Side-chain replacements in a minibinder against a TraR/DksA family regulator

The target is a TraR/DksA family transcriptional regulator from Bacteroidota, or possibly one domain of it. The binder is a helical miniprotein of 68 residues.

Target sequence: MPELNKPEIRQKIKSEIQKTEKLISEYIELTQPIEPENAIGRISRMDAINNKSVTEAALRKAREKLDKLKFALSKIDEENFGICIQCKAPIPIGRLLIMPQSQTCVKCSC

Starting binder: SEMIMQMAYAVRRLRRKYGPGKRGLREARKAIRAIARRHGFDDLADDVDMMSLAQLSEMTDAILRSLQ

The predicted pose of the binder on its target:
């Protein structure tokens, strides 16, 4: 079994937090109010509303990921880090290296 | 890490060759499993075998982000 890689996982969590925070900031800028005075009028406003809805969905998903990442960082030094919150089975260390926000094993994630 | 970078290069190549759909994901599963076993992560390799295509798509996206 590979040795526990908590330092590597911690660095991955921190990197993913930074990337996710940057993405959230970009999505917030894209959801700023849109001036109604462009030459295309009603059609342009409807396109902007549709783009805003898609961006707001992406923003919600990014905030959910950030919450999970911050939780993982707060738990990484605890003995129970890396176990499934539902069934308590170990989550493979390799999966945590790739997706450190993971909270459930593959079976409970279905 | 070297495992994750090897996975990322393999997944990128396979997505370019076979597309992001079912064929590309099945090939990516094979590559990720093989690379995980080579690096001693047998439980990850077993995990990848049990993943749905949706779970695998999420993992491949996460792997590819390591190239950014």

The site on the target comprises a largely nonpolar stretch from Pro92 to Met99, which includes the charged Arg95, together with Val106, Lys107 and an N-terminal helix bearing Lys12, Glu16 and Lys19. All structures and outcomes here come from computational prediction, and none is an experimental measurement. Each round alters the baseline, the best design so far, and is compared with it.

The first round changes binder Glu58 to Arg, and the variant ranks far lower. Glu58, in the fourth helix, lies against target Met99, whereas the variant has no reliable placement on the target. Positive charge may be unwelcome near this site, although the lone Met99 contact does not explain the loss.

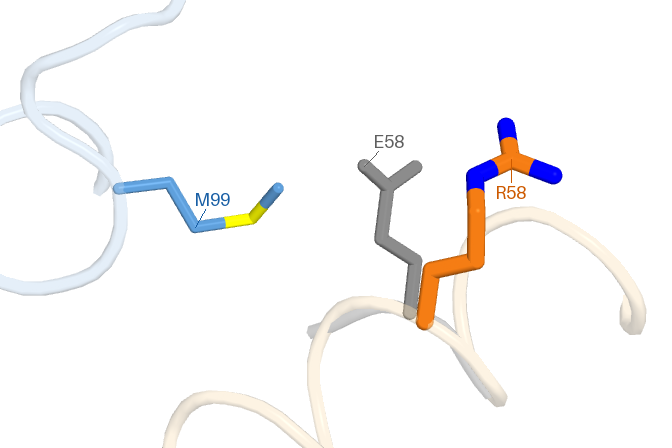
Glu58 to Arg, overlaid on the baseline pose beside target Met99, with the old side chain gray, the new one orange and target residues blue. Throughout, dashed lines are the polar contacts of just the one model drawn; the discussion ignores those that don't recur across predictions.

Round two combines Ser1 to Asn, Asp43 to Trp and Arg65 to Asn, and is far inferior by the score. In the baseline, binder Ser1 grazes target Glu8, Asp43 rests on target Pro92, and Arg65 pairs with target Glu16. The variant cannot be docked with confidence, and no single replacement can be blamed.

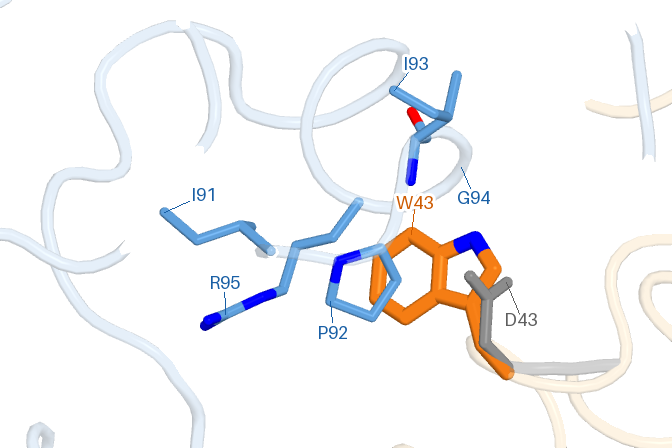
Asp43 to Trp, overlaid on the baseline pose near target Pro92, Gly94 and Arg95.

In round three, Asp47 to Glu ranks higher and becomes the baseline. This third-helix acid already meets target Pro92 and Val106 and forms a salt bridge with target Arg95. Glutamate keeps all of this and also packs against Arg95, suggesting that its extra methylene allows a closer fit without giving up the charge.

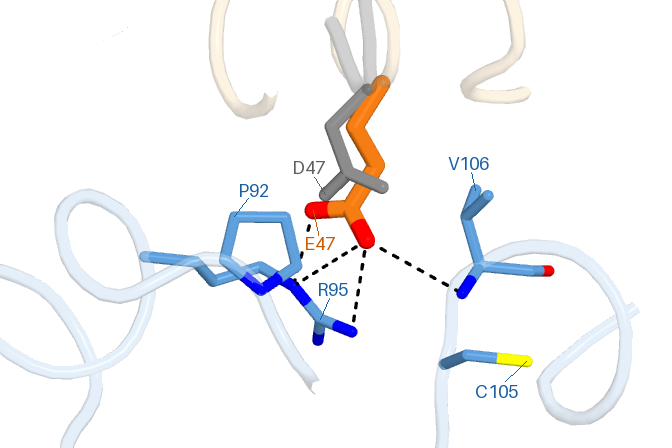
Asp47 to Glu with target Pro92, Arg95 and Val106.

Ser1 to His, Leu44 to Trp and Gln55 to Ile together rank far lower in round four. Trp44 extends the leucine's contacts with target Gly94 and Arg95 to Pro92 and Ile98, and His1 reaches target Leu97. However, Ile55 cannot make the glutamine's hydrogen bond to the target Val106 backbone, and binder Ile4 and Asp43 lose contacts. The added bulk may displace useful packing.

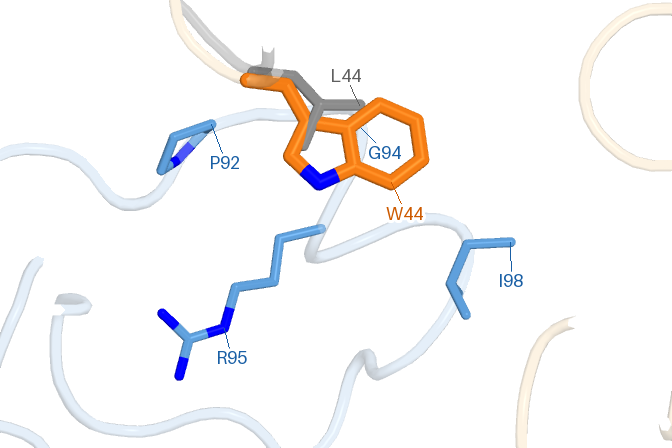
Leu44 to Trp with target Pro92, Gly94, Arg95 and Ile98.

Round five introduces Glu2 to Arg, Phe41 to Tyr and Arg65 to Ser; the result is superior by the score, and all three are carried forward. Binder position 2 has no stable target contact either way, and the loop tyrosine covers target Gly94 and Leu97 as phenylalanine did. Ser65 gives up the salt bridge to target Glu16, but makes a backbone hydrogen bond to target Lys19 and removes a positive charge near the target's own Lys65. That relief may help, although the credit cannot be divided.

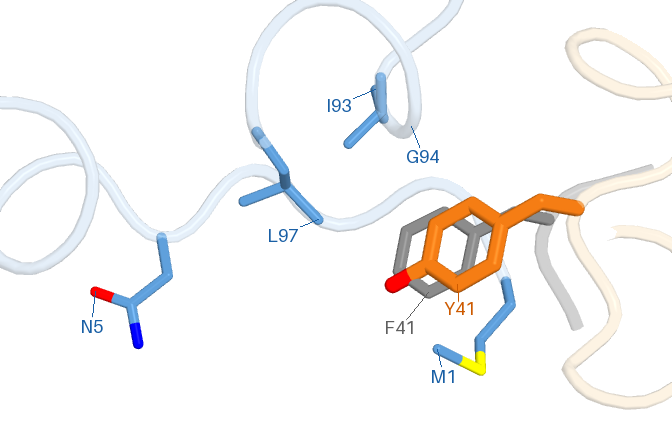
Phe41 to Tyr with target Ile93, Gly94 and Leu97.

With Glu47 to Phe, the round-six design ranks far lower. The ring keeps the packing and reaches target Ser109, but loses the salt bridge to target Arg95 and a hydrogen bond that the baseline's Glu47 now makes to the target Val106 backbone. Nonpolar contact apparently cannot substitute for these polar bonds.

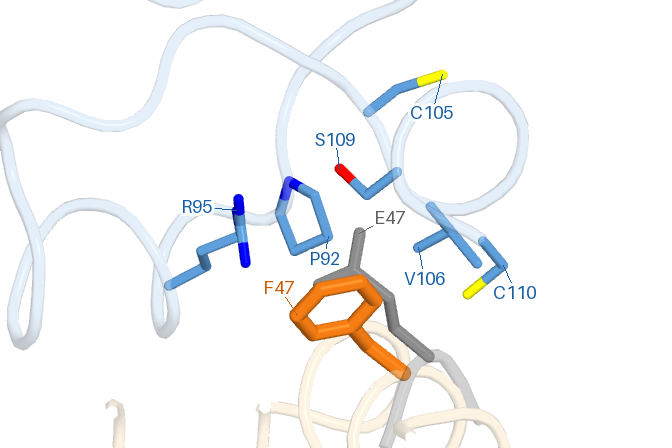
Glu47 to Phe with target Pro92, Arg95, Val106 and Ser109.

Round seven, with Lys22 to Arg, Asp49 to Arg and Leu53 to Glu, ranks about level, so the baseline stands. None of these binder positions holds a steady target contact before or after, which probably explains why even a charge reversal is tolerated.

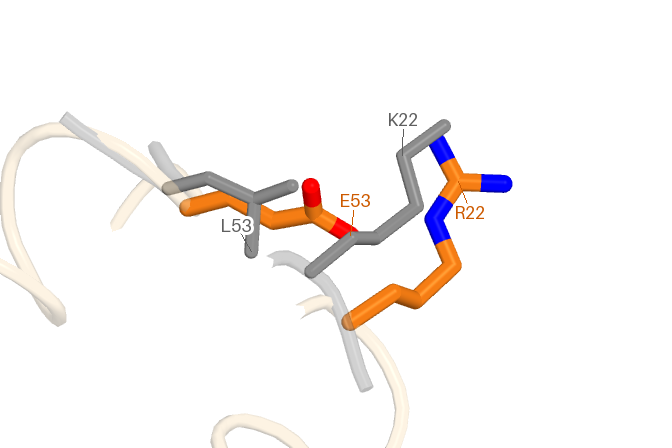
Lys22 to Arg and Leu53 to Glu, with no target residue close enough to draw.

Ile4 to Val, in round eight, is neither superior nor inferior by the score and is not kept. The smaller first-helix residue still touches target Leu97 and Ile98, so either branched nonpolar side chain seems sufficient.

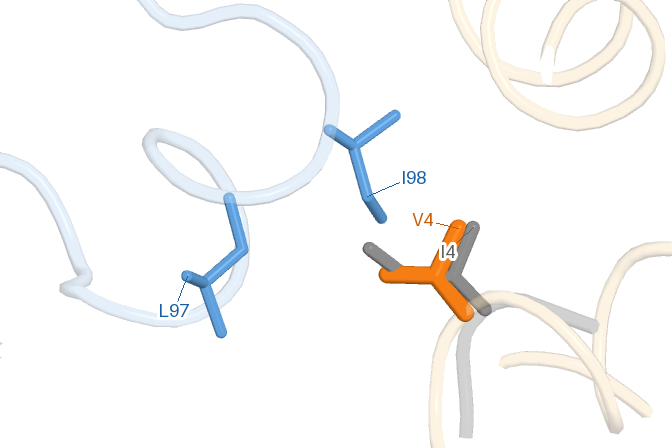
Ile4 to Val with target Leu97 and Ile98.

Round nine takes Lys17 to Arg and leaves the ranking essentially unchanged, with the baseline retained. This first-helix position keeps its charge and has no lasting target contact in either form.

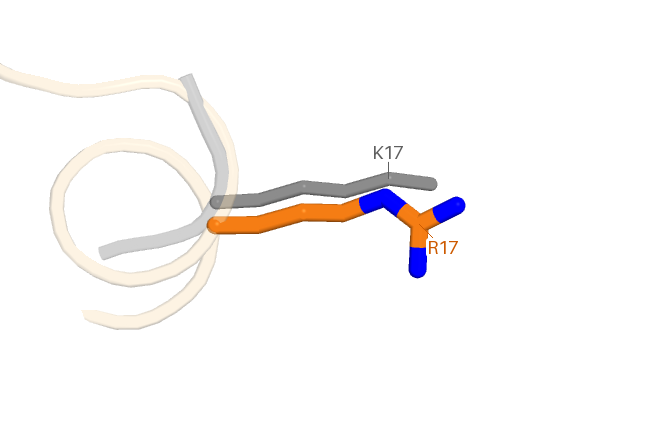
Lys17 to Arg, with no target residue within drawing range.

Asp43 to Thr, Glu47 to Ser and Met51 to Arg make the round-ten design far inferior by the score. No dependable complex is predicted. The binder loses the acid that pairs with target Arg95 and gains a positive charge at loop position 51, close to that same arginine; either could contribute.

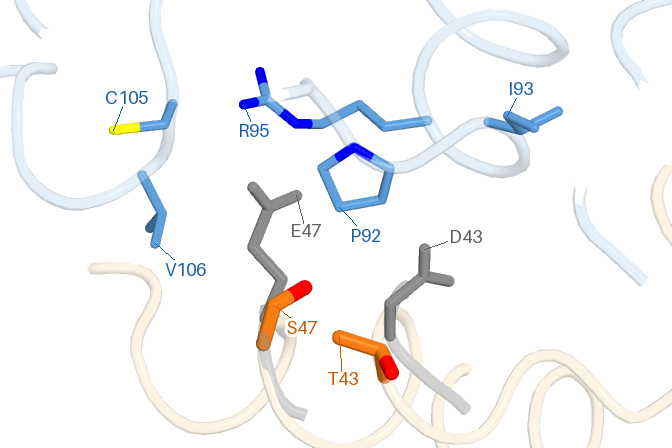
Glu47 to Ser and Asp43 to Thr, overlaid on the baseline pose near target Pro92, Arg95 and Val106.

In round eleven, Ser66 to Asn ranks much as the baseline does and is set aside. The asparagine turns a glancing contact with target Lys12 into a hydrogen bond, while binder Ser65 loses its bond to target Lys19. The two effects may cancel.

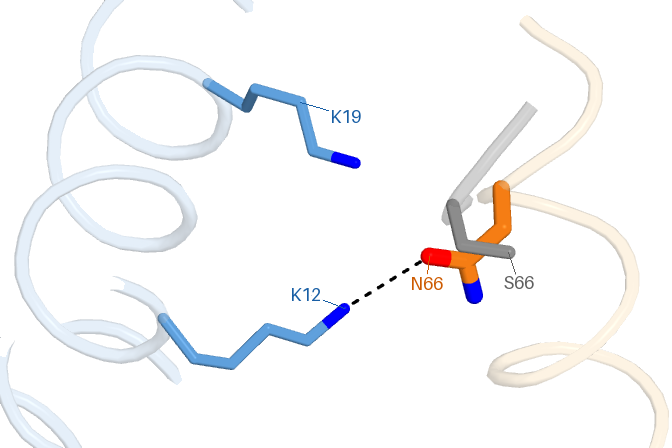
Ser66 to Asn with target Lys12 and Lys19.

Round twelve joins Ile4 to Lys, Tyr41 to Asn and Glu47 to Asp, and ranks far lower. Lys4 abandons target Leu97 and Ile98 and sits near the like charge of target Lys12, while Asn41 only brushes target Gly94. Asp47 retains the salt bridge but not the backbone hydrogen bond. Uncovering the nonpolar patch plausibly adds to the cost of the shorter acid.

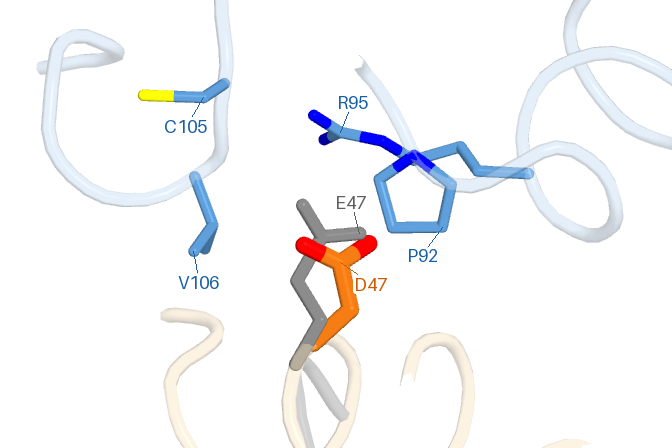
Glu47 to Asp with target Pro92, Arg95 and Val106.

The thirteenth round, Glu47 to Leu, Met50 to Trp and Ala62 to Val, is far inferior by the score and yields no trustworthy pose. Leucine cannot pair with target Arg95. Larger residues may also crowd target Val106 and Lys107, where binder Met50 lay, or target Met99, where Ala62 lay.

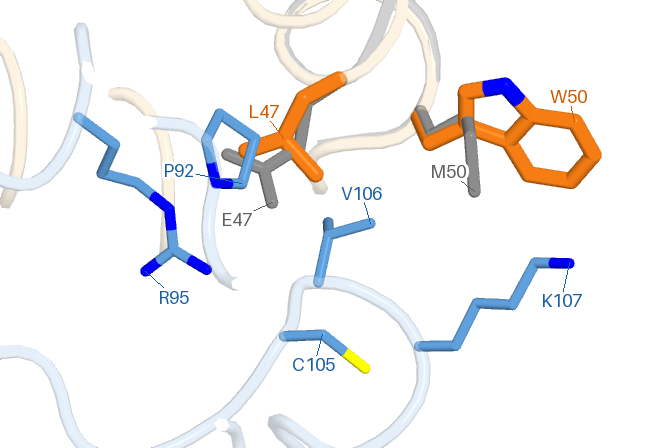
Glu47 to Leu and Met50 to Trp, overlaid on the baseline pose near target Arg95, Val106 and Lys107.

After Tyr41 to Gln, Glu47 to Gln and Met59 to Arg in round fourteen, the design ranks far lower. Its position on the target is uncertain. The replacements remove the ring over target Leu97, neutralize the partner of target Arg95, and put a positive charge where methionine packed against target Arg95, Ile98 and Met99. Their effects cannot be separated.

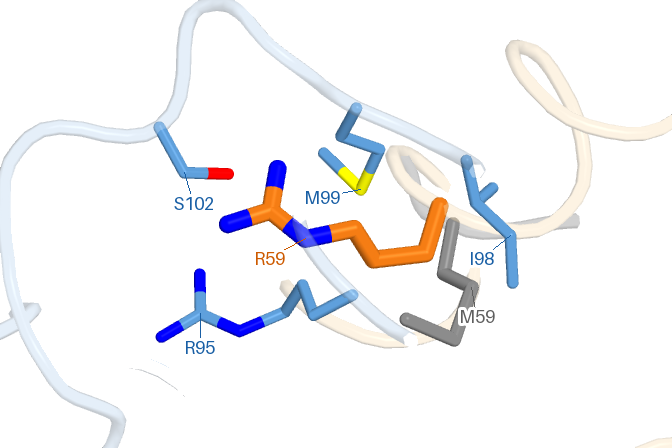
Met59 to Arg, overlaid on the baseline pose near target Arg95, Ile98 and Met99.

Round fifteen brings Ser1 to Val, Tyr41 to Met and Gln55 to Arg, and also ranks far lower. Val1 settles against target Glu8, but Met41 scarcely reaches target Gly94 and Leu97. Arg55 approaches target Arg95, and binder positions 47 and 55 both lose their hydrogen bonds to the target Val106 backbone. Repulsion and looser packing are plausible causes.

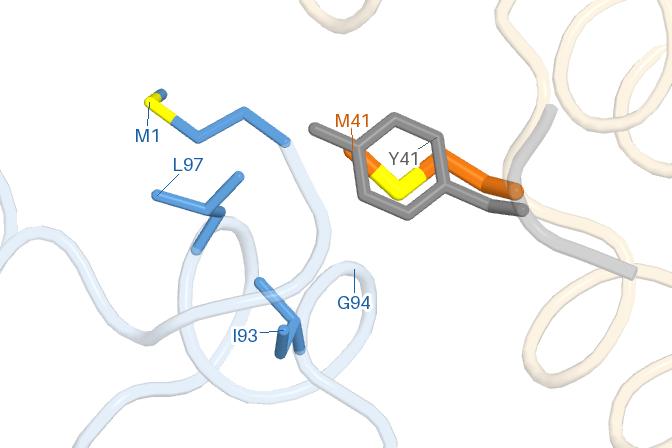
Tyr41 to Met with target Ile93, Gly94 and Leu97.

Glu47 to Arg alone, in round sixteen, is far inferior by the score. Of the glutamate's contacts, only packing on target Val106 survives, and binder Leu44 and Met59 both lose touch with target Arg95. Turning the salt bridge into a like-charge pair seems to disturb the surrounding interface too.

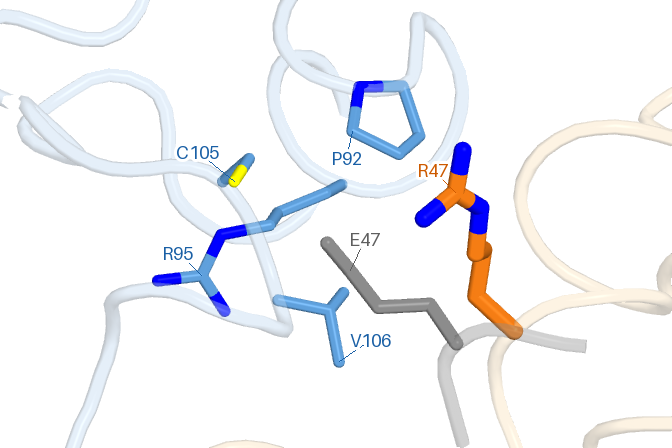
Glu47 to Arg with target Pro92, Arg95 and Val106.

Round seventeen applies Ile4 to Glu, Asp43 to His and Glu58 to Tyr, giving a design that ranks far lower and has no well-defined pose. The original residues rested on target Leu97 and Ile98, Pro92, and Met99, respectively. A charge against the nonpolar pair is a possible liability, but is not tested alone.

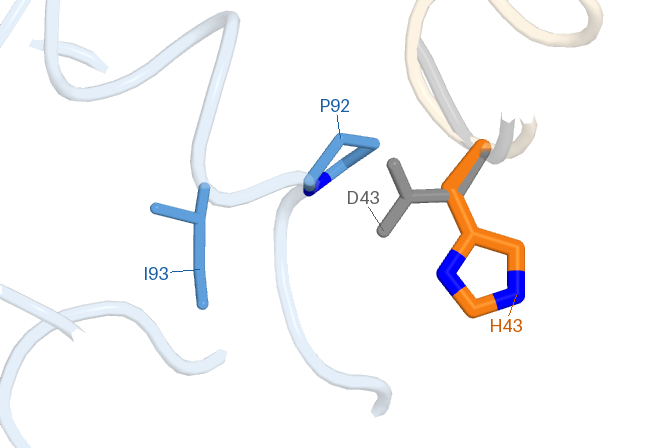
Asp43 to His, overlaid on the baseline pose near target Pro92 and Ile93.

In round eighteen, Met51 to Lys ranks far lower. The methionine only skims target Arg95 and Val106, yet with lysine the complex is no longer confidently predicted. Repulsion from Arg95 is a reasonable inference, consistent with the arginine placed here in round ten.

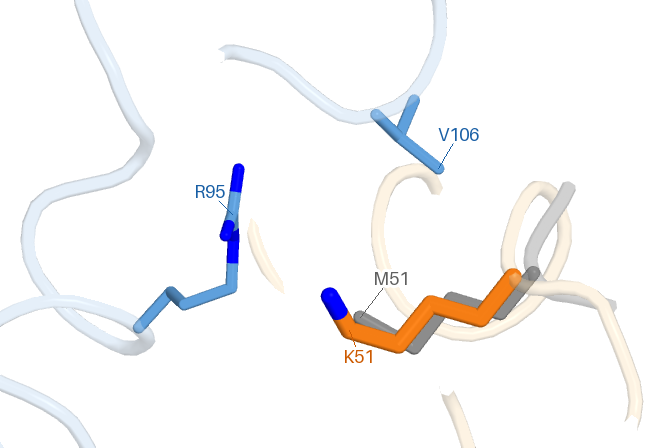
Met51 to Lys, overlaid on the baseline pose near target Arg95 and Val106.

His39 to Trp, in round nineteen, ranks on a par with the baseline and is not adopted. Neither second-helix side chain engages the target steadily, and a new contact between binder Tyr41 and target Ile93 brings no evident benefit.

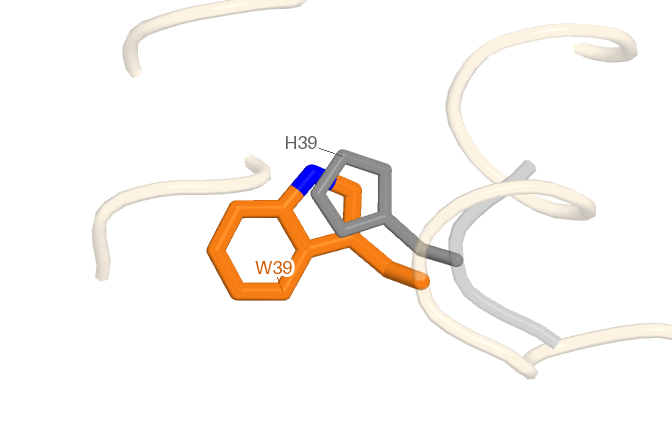
His39 to Trp, with no target residue near enough to show.

The best design overall is that of round five, carrying Glu2 to Arg, Phe41 to Tyr, Asp47 to Glu and Arg65 to Ser. It ranks far higher than the starting binder, and its interface is predicted with confidence.

Final binder: SRMIMQMAYAVRRLRRKYGPGKRGLREARKAIRAIARRHGYDDLADEVDMMSLAQLSEMTDAILSSLQ

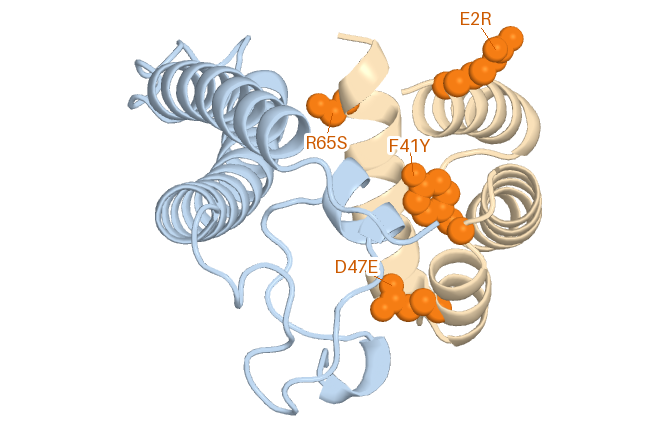
The final complex, with the target pale blue, the binder pale orange and side chains that differ from the start as orange spheres.

The predictions most clearly favor glutamate at binder position 47, pairing with target Arg95 and bonding to the Val106 backbone. Around it, they favor nonpolar cover for target Gly94 and Leu97 to Met99, supplied by Ile or Val at binder position 4, an aromatic ring at 41, and Leu44, Met59, Ala62 and Ile63. Binder Asp43, Met50, Gln55, Glu58 and Ser65 complete the modelled interface, although much of the evidence for these supporting positions comes from combined replacements.

The predictions disfavor losing the acid at binder position 47 and placing positive charge at 47, 51 or 58, with weaker evidence at 4, 55 and 59. Added bulk within the interface is never part of a higher-ranking design beyond the small steps at 41 and 47, and the replacements made solely outside it leave predicted binding about the same.